Q: The target is the bacterial ribonuclease P protein component.

Target sequence: MTAFSFKKEDRLLKRYEFIEIFTSGKTVHSSCFLAGIKKNRKERIRLGITVSKKVGKAARRNRIKRHVREFFRLHRDNLSNCWDINVIAKKKAVNASPAELERSLAELFHKSSREFPSDRQ

Starting binder: DDAEDYFLYFVAIKGSADEEVIEEAERAFRRNFPGISDERLRRLAEKARKYKYRYTYDENGDLEVEIN

Computed backbone of the complex, before any changes:
């Protein structure tokens, strides 16, 4: 399971990409995160991460981002292609245990995949 | 709260709280938080106008926002 790559084409890197998700996408929520999600035409799932500096210091923010990236990398093959997700950390994520973060991310991505059923689209 | 954070993060990504940005945020917000009262949304917009916003990308390309 650790063989999956995480390339630039798998990321939301441009400002307009984040803006499009916010303006025309949907929102899903979990205990430590919320996400904007939007169907795309790239035939892949793309991940963006947004963290406010108010959430915590740099080391804490980086820890959260690593957990999000690792979850995505390990679980992307179980998700439908063709949508973008911008994962937004809540303040609660700062002090969450690794298990809490993983449960919250699993809930977040599960809800997201339900918005875009893969079998017919 | 989650509603406030979502609203302010959108404004932060847009870079400022001018009226076009606020109107756009309000439309997106009603879509994503159905049932929000007009009064609550007006207070969020009013609050958003009081802050200054910055956004940056970190070394991995992840978005960071600052709301002061």
């Amino acid at each position: 399971m650790t063989a999956f790559s995480f390339k630039k084409e798998d990321r939301l890197l441009k400002r307009y990409e984040f803006i499009e998700i916010f303006t025309s996408g949907k929102t899903v929520h979990s205990s430590c995160f919320l996400a904007g999600i939007k169907k795309n035409r790239k035939e892949r799932i793309r991940l963006g991460i947004t963290v406010s500096k108010k959430v915590g210091k740099a080391a804490r923010r980086n820890r959260i981002k690593r957990h999000v990236r690792e979850f995505f990398r390990l679980h992307r093959d179980n998700l439908s292609n063709c949508w973008d997700i911008n994962v937004i950390a809540k303040k609660k994520a700062v002090n969450a245990s690794p298990a809490e973060l993983e449960r919250s991310l699993a809930e977040l991505f599960h809800k997201s995949s339900r918005e875009f059923p893969s079998d017919r689209q | 709260d989650d509603a406030e954070d979502y609203f302010l993060y959108f404004v932060a990504i847009k870079g400022s709280a001018d009226e076009e940005v606020i109107e756009e945020a309000e439309r997106a917000f009603r879509r994503n938080f159905p049932g929000i009262s007009d009064e609550r949304l007006r207070r969020l917009a009013e609050k958003a106008r009081k802050y200054k916003y910055r956004y940056t990308y970190d070394e991995n390309g992840d978005l960071e926002v600052e709301i002061n």

A: All structures and binding effects here are model predictions, and none is an experimental finding.

Q: The first trial changes Y to H at position 9, in the binder's first helix. What happens?

A: It is predicted to be harmless, and the starting design remains the baseline. Y9 rests against the target's S52 and I88, while histidine touches F22 and I88. A smaller ring apparently covers this mostly nonpolar patch adequately.

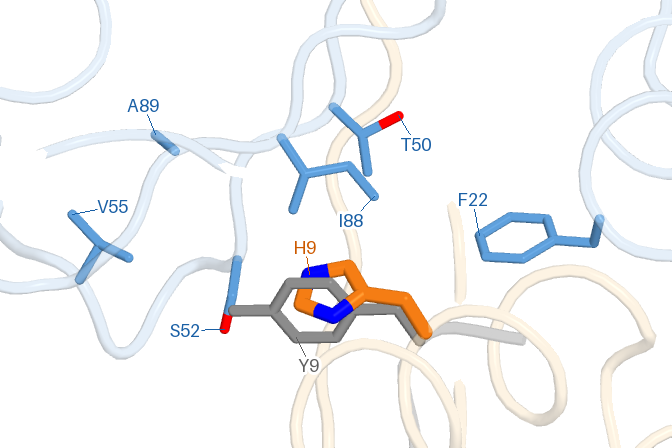
Y to H at position 9 near target F22, S52 and I88, with the old side chain gray, the new one orange and target residues blue. Throughout, dashed lines are the polar contacts of just the one model drawn; the text goes by what most predictions agree on, which may be fewer bonds.

Q: What about D to Y at position 58, in the first strand?

A: The modelled interface deteriorates, so the baseline stays. D58 forms a salt bridge with the target's K65, whereas uncharged tyrosine finds no lasting partner. The binder's D62 picks up a bridge to K65, but that does not seem to compensate.

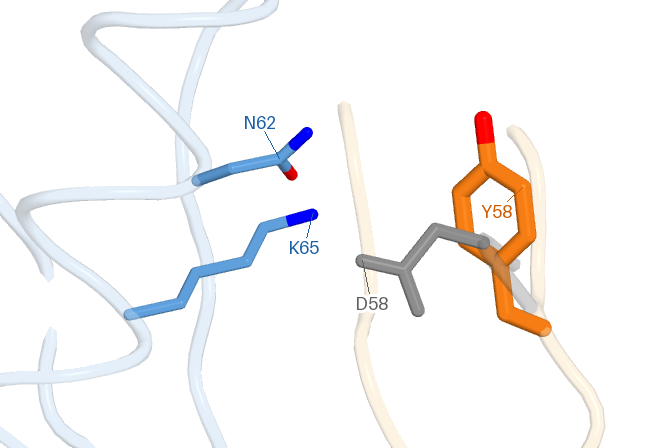
D to Y at position 58, with target N62 and K65.

Q: And D to E at position 58, together with E to Y at position 66 in the second strand?

A: The pair is predicted to weaken binding greatly and is dropped. E58 still bridges to the target's K65, while Y66 touches the target's K53 without the former salt bridge. The binder's N60 also loses its backbone hydrogen bond to target R11. Either the lost charge or the longer acid could be responsible.

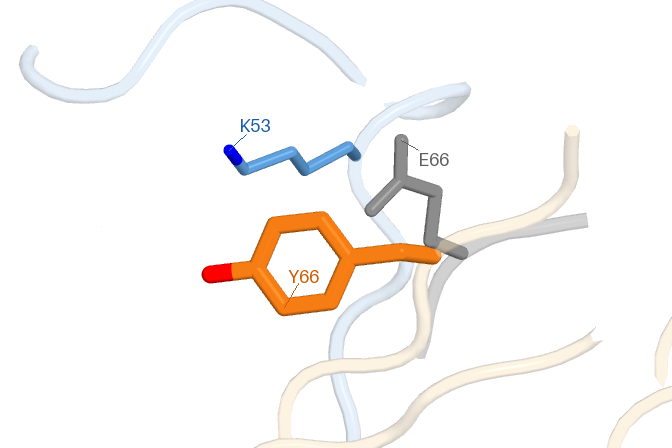
E to Y at position 66, with target K53.

Q: Next come F to Y at position 7 and R to E at position 31, in the first and second helices.

A: The predicted binding is about the same, and neither is kept. Position 7 has no steady target contact with either ring. R31 hydrogen-bonds to the backbone of the target's F22, T23 and G25, and glutamate loses those bonds at surprisingly little cost.

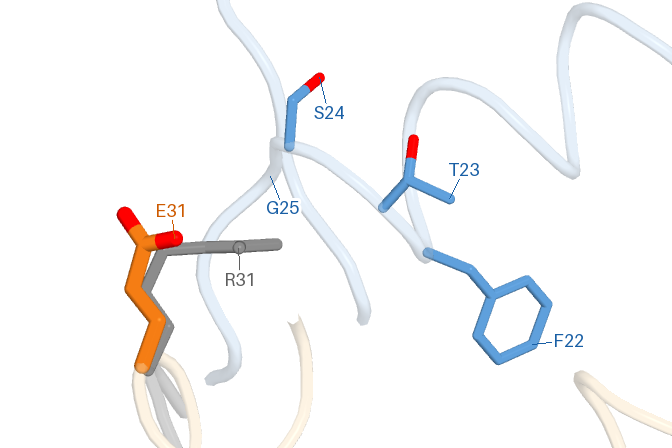
R to E at position 31, with target F22, T23, S24 and G25.

Q: What does F to Y at position 10, in the first helix, do?

A: It is predicted to be harmless, leaving the baseline in place. Both rings lie against the target's F22 and T23, and the added hydroxyl finds no hydrogen-bond partner on the target.

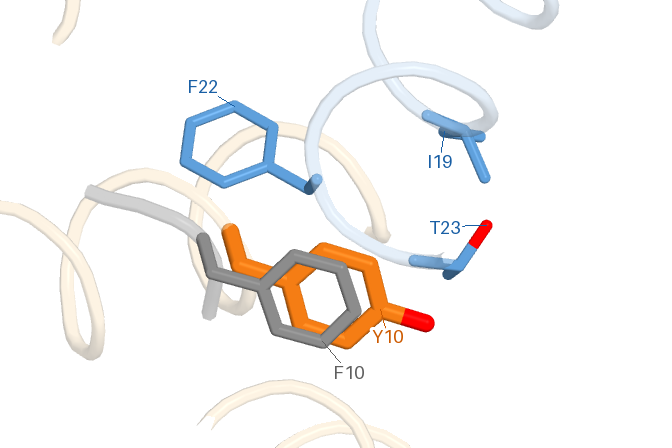
F to Y at position 10, with target I19, F22 and T23.

Q: How about V to H at position 65, in the second strand?

A: The modelled interface deteriorates sharply, and the change is discarded. V65 pairs its backbone with the target's V51 and K53 and sits against S52. With histidine, no reliable bound arrangement emerges. Valine suits a strand, and a bulkier, polar ring may not fit where the chains meet.

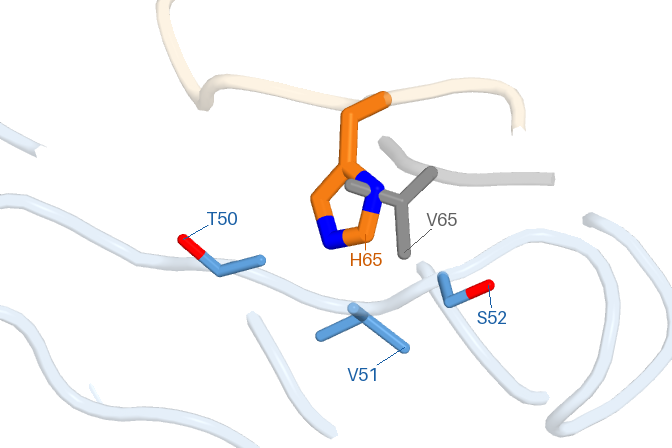
V to H at position 65, with target T50, V51 and S52.

Q: And L to P at position 63, in the same strand?

A: This design is predicted to bind more weakly and is set aside. L63 contacts the target's F18 and T50 and makes backbone hydrogen bonds with I49 and V51. Proline keeps only the F18 contact. It lacks an amide hydrogen and constrains the backbone, which probably disrupts the strand pairing.

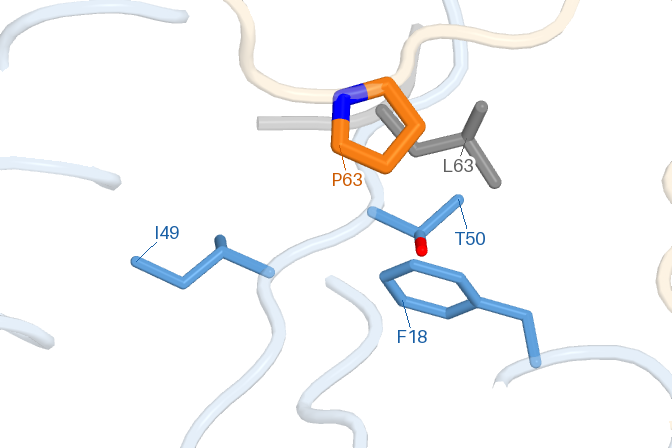
L to P at position 63, with target F18, I49 and T50.

Q: What about R to V at position 31?

A: Predicted binding is essentially unchanged, as is the baseline. Valine gives up the arginine's hydrogen bonds and its contact with the target's S24. Since glutamate is tolerated too, these interactions appear dispensable, perhaps because water can satisfy the same backbone groups.

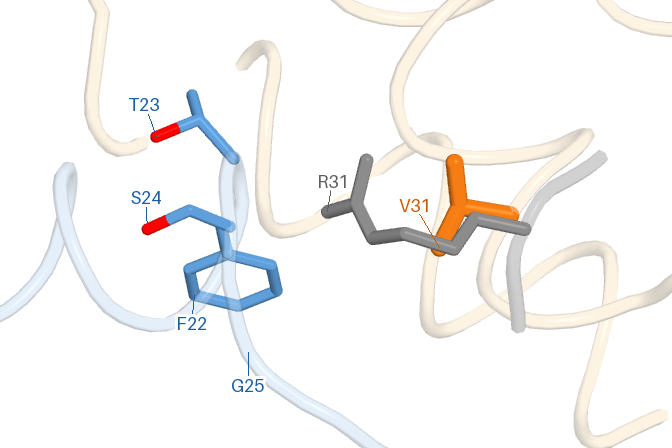
R to V at position 31, with target F22, T23, S24 and G25.

Q: Now Y to T at position 6 and Y to A at position 9, both in the first helix.

A: Together they are predicted to be harmful and are not kept. Y6 spreads across the target's F22, T27, L34 and I88, while threonine keeps T27 and adds a hydrogen bond to H29. Alanine at 9 retains target I88 but loses S52. Removing both rings probably leaves the hydrophobic surface poorly covered, though their shares cannot be separated.

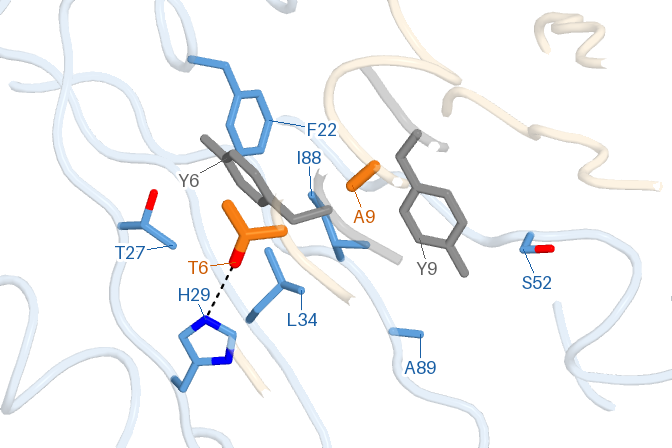
Y to T at position 6 and Y to A at position 9, with target F22, T27, H29, L34, S52 and I88.

Q: What follows from E to K at position 24, in the second helix?

A: The change is predicted to be harmless, and the baseline holds. E24 touches the target's T23, and lysine makes no persistent contact. Tolerance of a charge reversal suggests a peripheral position.

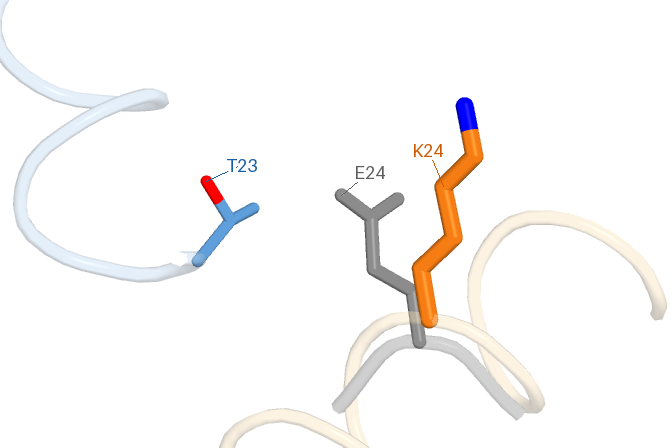
E to K at position 24, with target T23.

Q: And K to Q at position 14, in the first helix, with Y to F at position 57, in the first strand?

A: The modelled interface improves, and this becomes the baseline. Q14 keeps the backbone hydrogen bond to the target's R15 and the contact with I19. F57 trades tyrosine's hydrogen bonds to the backbone of target L13 and R15 for packing against R15 and F18. Better nonpolar contact may help, as may shedding a positive charge near a basic target, but neither change is tested alone.

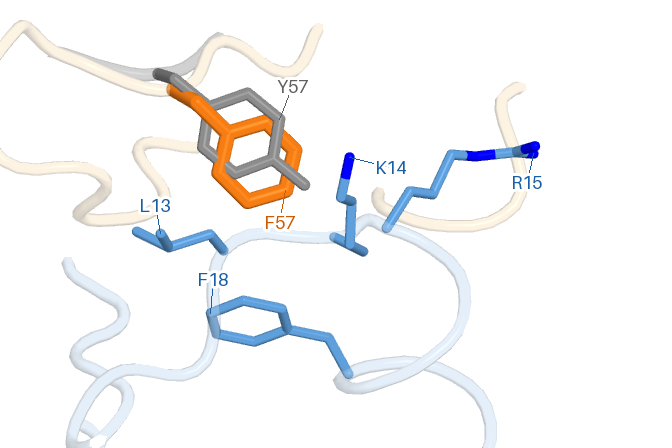
Y to F at position 57, with target L13, K14, R15 and F18.

Q: What about Y to W at position 55, in the first strand?

A: It is predicted to be harmless but is not adopted. Tyrosine both touches and hydrogen-bonds to the target's R15, while tryptophan only rests against it. A broad ring beside arginine may offset the missing bond.

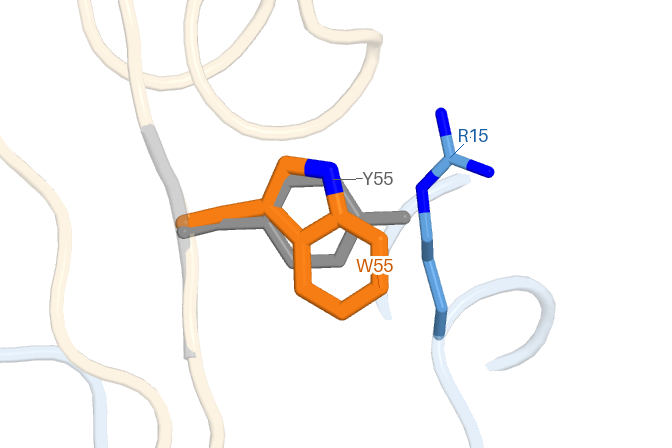
Y to W at position 55, with target R15.

Q: The next trial combines Y to R at position 9, E to A at position 24 and E to R at position 64.

A: These are predicted to weaken binding severely, so the baseline stands. No dependable complex emerges. In the baseline, Y9 lies against the target's F22, S52 and I88, E24 touches T23, and E64 in the second strand bridges to R61 and K65. Arginine at 64 would face like charges, and at 9 it would bring charge onto a largely nonpolar patch. Both are likelier causes than position 24, which tolerates lysine.

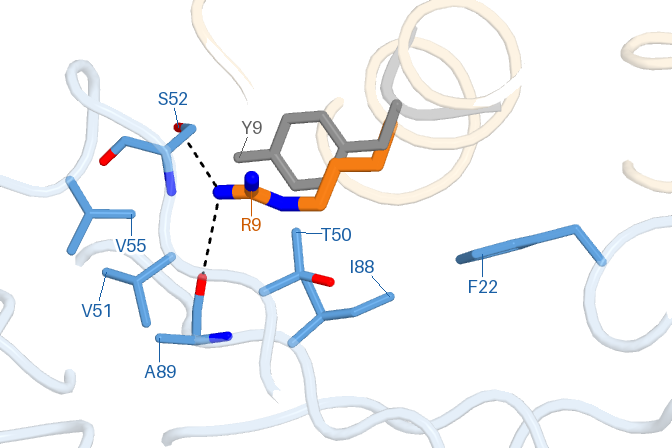
Y to R at position 9, with target F22, S52, I88 and nearby residues.

Q: How does A to I at position 28, in the second helix, fare?

A: It is predicted to strengthen binding and joins the baseline. Alanine scarcely reaches the target's F22 and T23, whereas isoleucine settles against both. The larger hydrophobic side chain probably fills spare room, outweighing small losses such as a hydrogen bond from binder N32 to target T27.

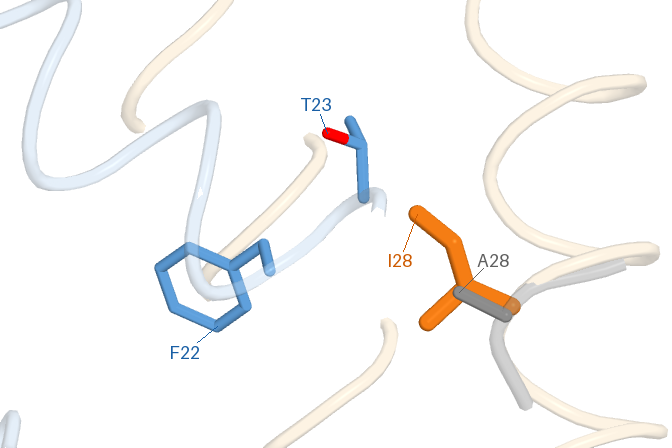
A to I at position 28, with target F22 and T23.

Q: What about D to L at position 5 and F to Y at position 10, in the first helix, plus Y to K at loop position 51?

A: The combination is predicted to be harmful and is dropped. L5 gains contact with the target's I88 but gives up the aspartate's salt bridge to K54. Y10 keeps target F22 and T23. Y51 has no steady contact, and its replacement puts a positive charge near that same K54. Less favorable electrostatics is a plausible cause.

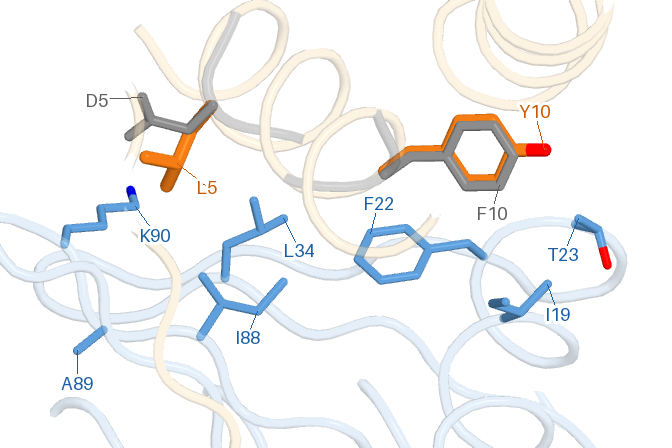
F to Y at position 10 and D to L at position 5, with target F22, T23, I88 and nearby residues.

Q: What does Y to W at position 55 do on the present baseline?

A: It again makes little predicted difference and is not kept. Tryptophan stays against the target's R15 without the hydrogen bond, and the binder's F57 gains contact with target L13.

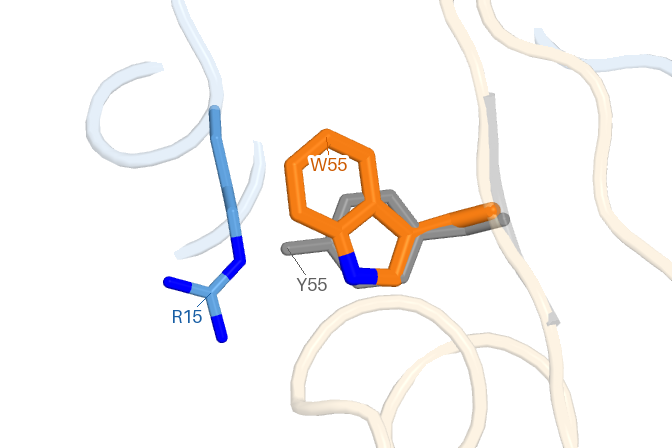
Y to W at position 55, with target R15.

Q: And F to Y at position 10, F to V at position 29 in the second helix, and Y to W at position 55, all together?

A: This design is predicted to bind more tightly, and all three changes enter the baseline. Y10 and W55 keep their packing partners, and the binder's F57 adds target L13 and K14. Position 29 has no steady target contact before or after. The other two changes are neutral alone, so valine may adjust the binder's own packing, or the changes may cooperate. The contacts do not settle it.

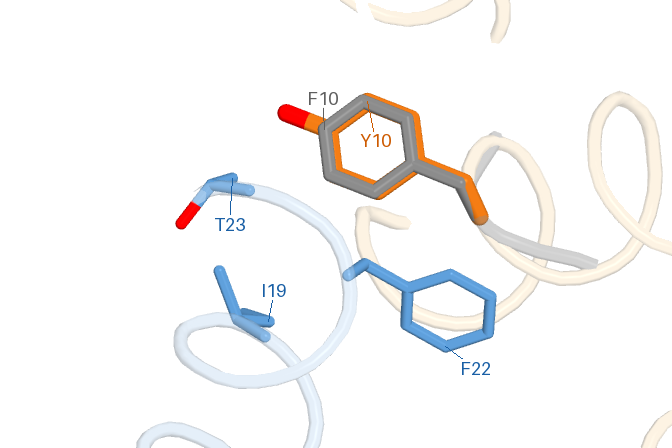
F to Y at position 10, with target I19, F22 and T23.

Q: What about E to Y at position 66 by itself?

A: It is predicted to be harmless, and the baseline keeps glutamate. Tyrosine loses the salt bridge to the target's K53 but still lies against that lysine. This points to glutamate at 58, or the combination, as the trouble in the earlier pair, although the baseline has since changed.

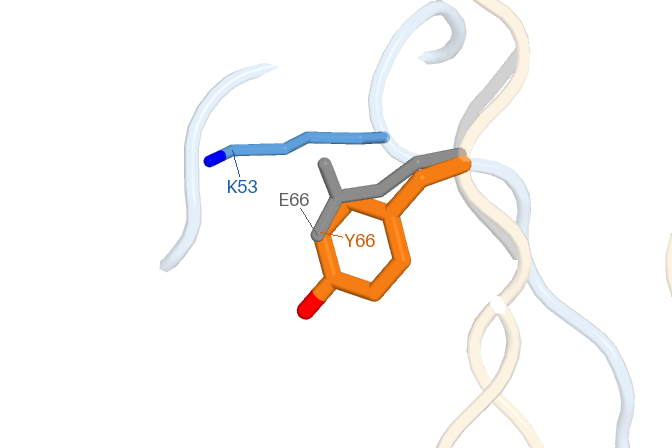
E to Y at position 66, with target K53.

Q: Which design is best overall?

A: The present baseline, which is predicted to bind far more tightly than the start, with a confidently modelled interface. It carries Y10, Q14, I28, V29, W55 and F57.

Final binder: DDAEDYFLYYVAIQGSADEEVIEEAERIVRRNFPGISDERLRRLAEKARKYKYRWTFDENGDLEVEIN

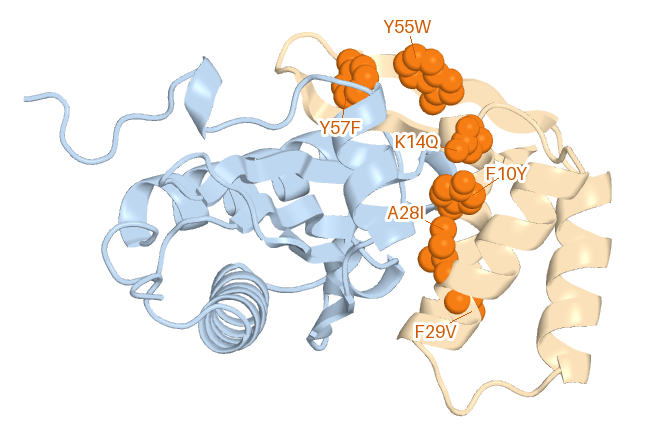
The final complex, with the target pale blue, the binder pale orange and side chains that differ from the start as orange spheres.

Q: What does this target want from a binder?

A: The predictions favor an intact strand paired with the target's I49 to K53, with leucine at binder position 63 and valine at 65. Proline at the former and histidine at the latter are to be avoided.

They also favor hydrophobic cover around the target's F18, F22 and I88. In the binder, that means rings at 6, 9 and 10, isoleucine at 13, and isoleucine rather than alanine at 28. Aromatic side chains at 55 and 57 suit the target's R15, with F57 favored in combination with Q14.

Acidic side chains suit the target's basic patches, most clearly binder D58 beside target K65, and probably E64 and D5 too. New positive charges near those patches appear only in designs predicted to bind more weakly. Binder positions 24, 31 and 66 are more forgiving, so a modelled hydrogen bond or salt bridge is not always one the interface needs.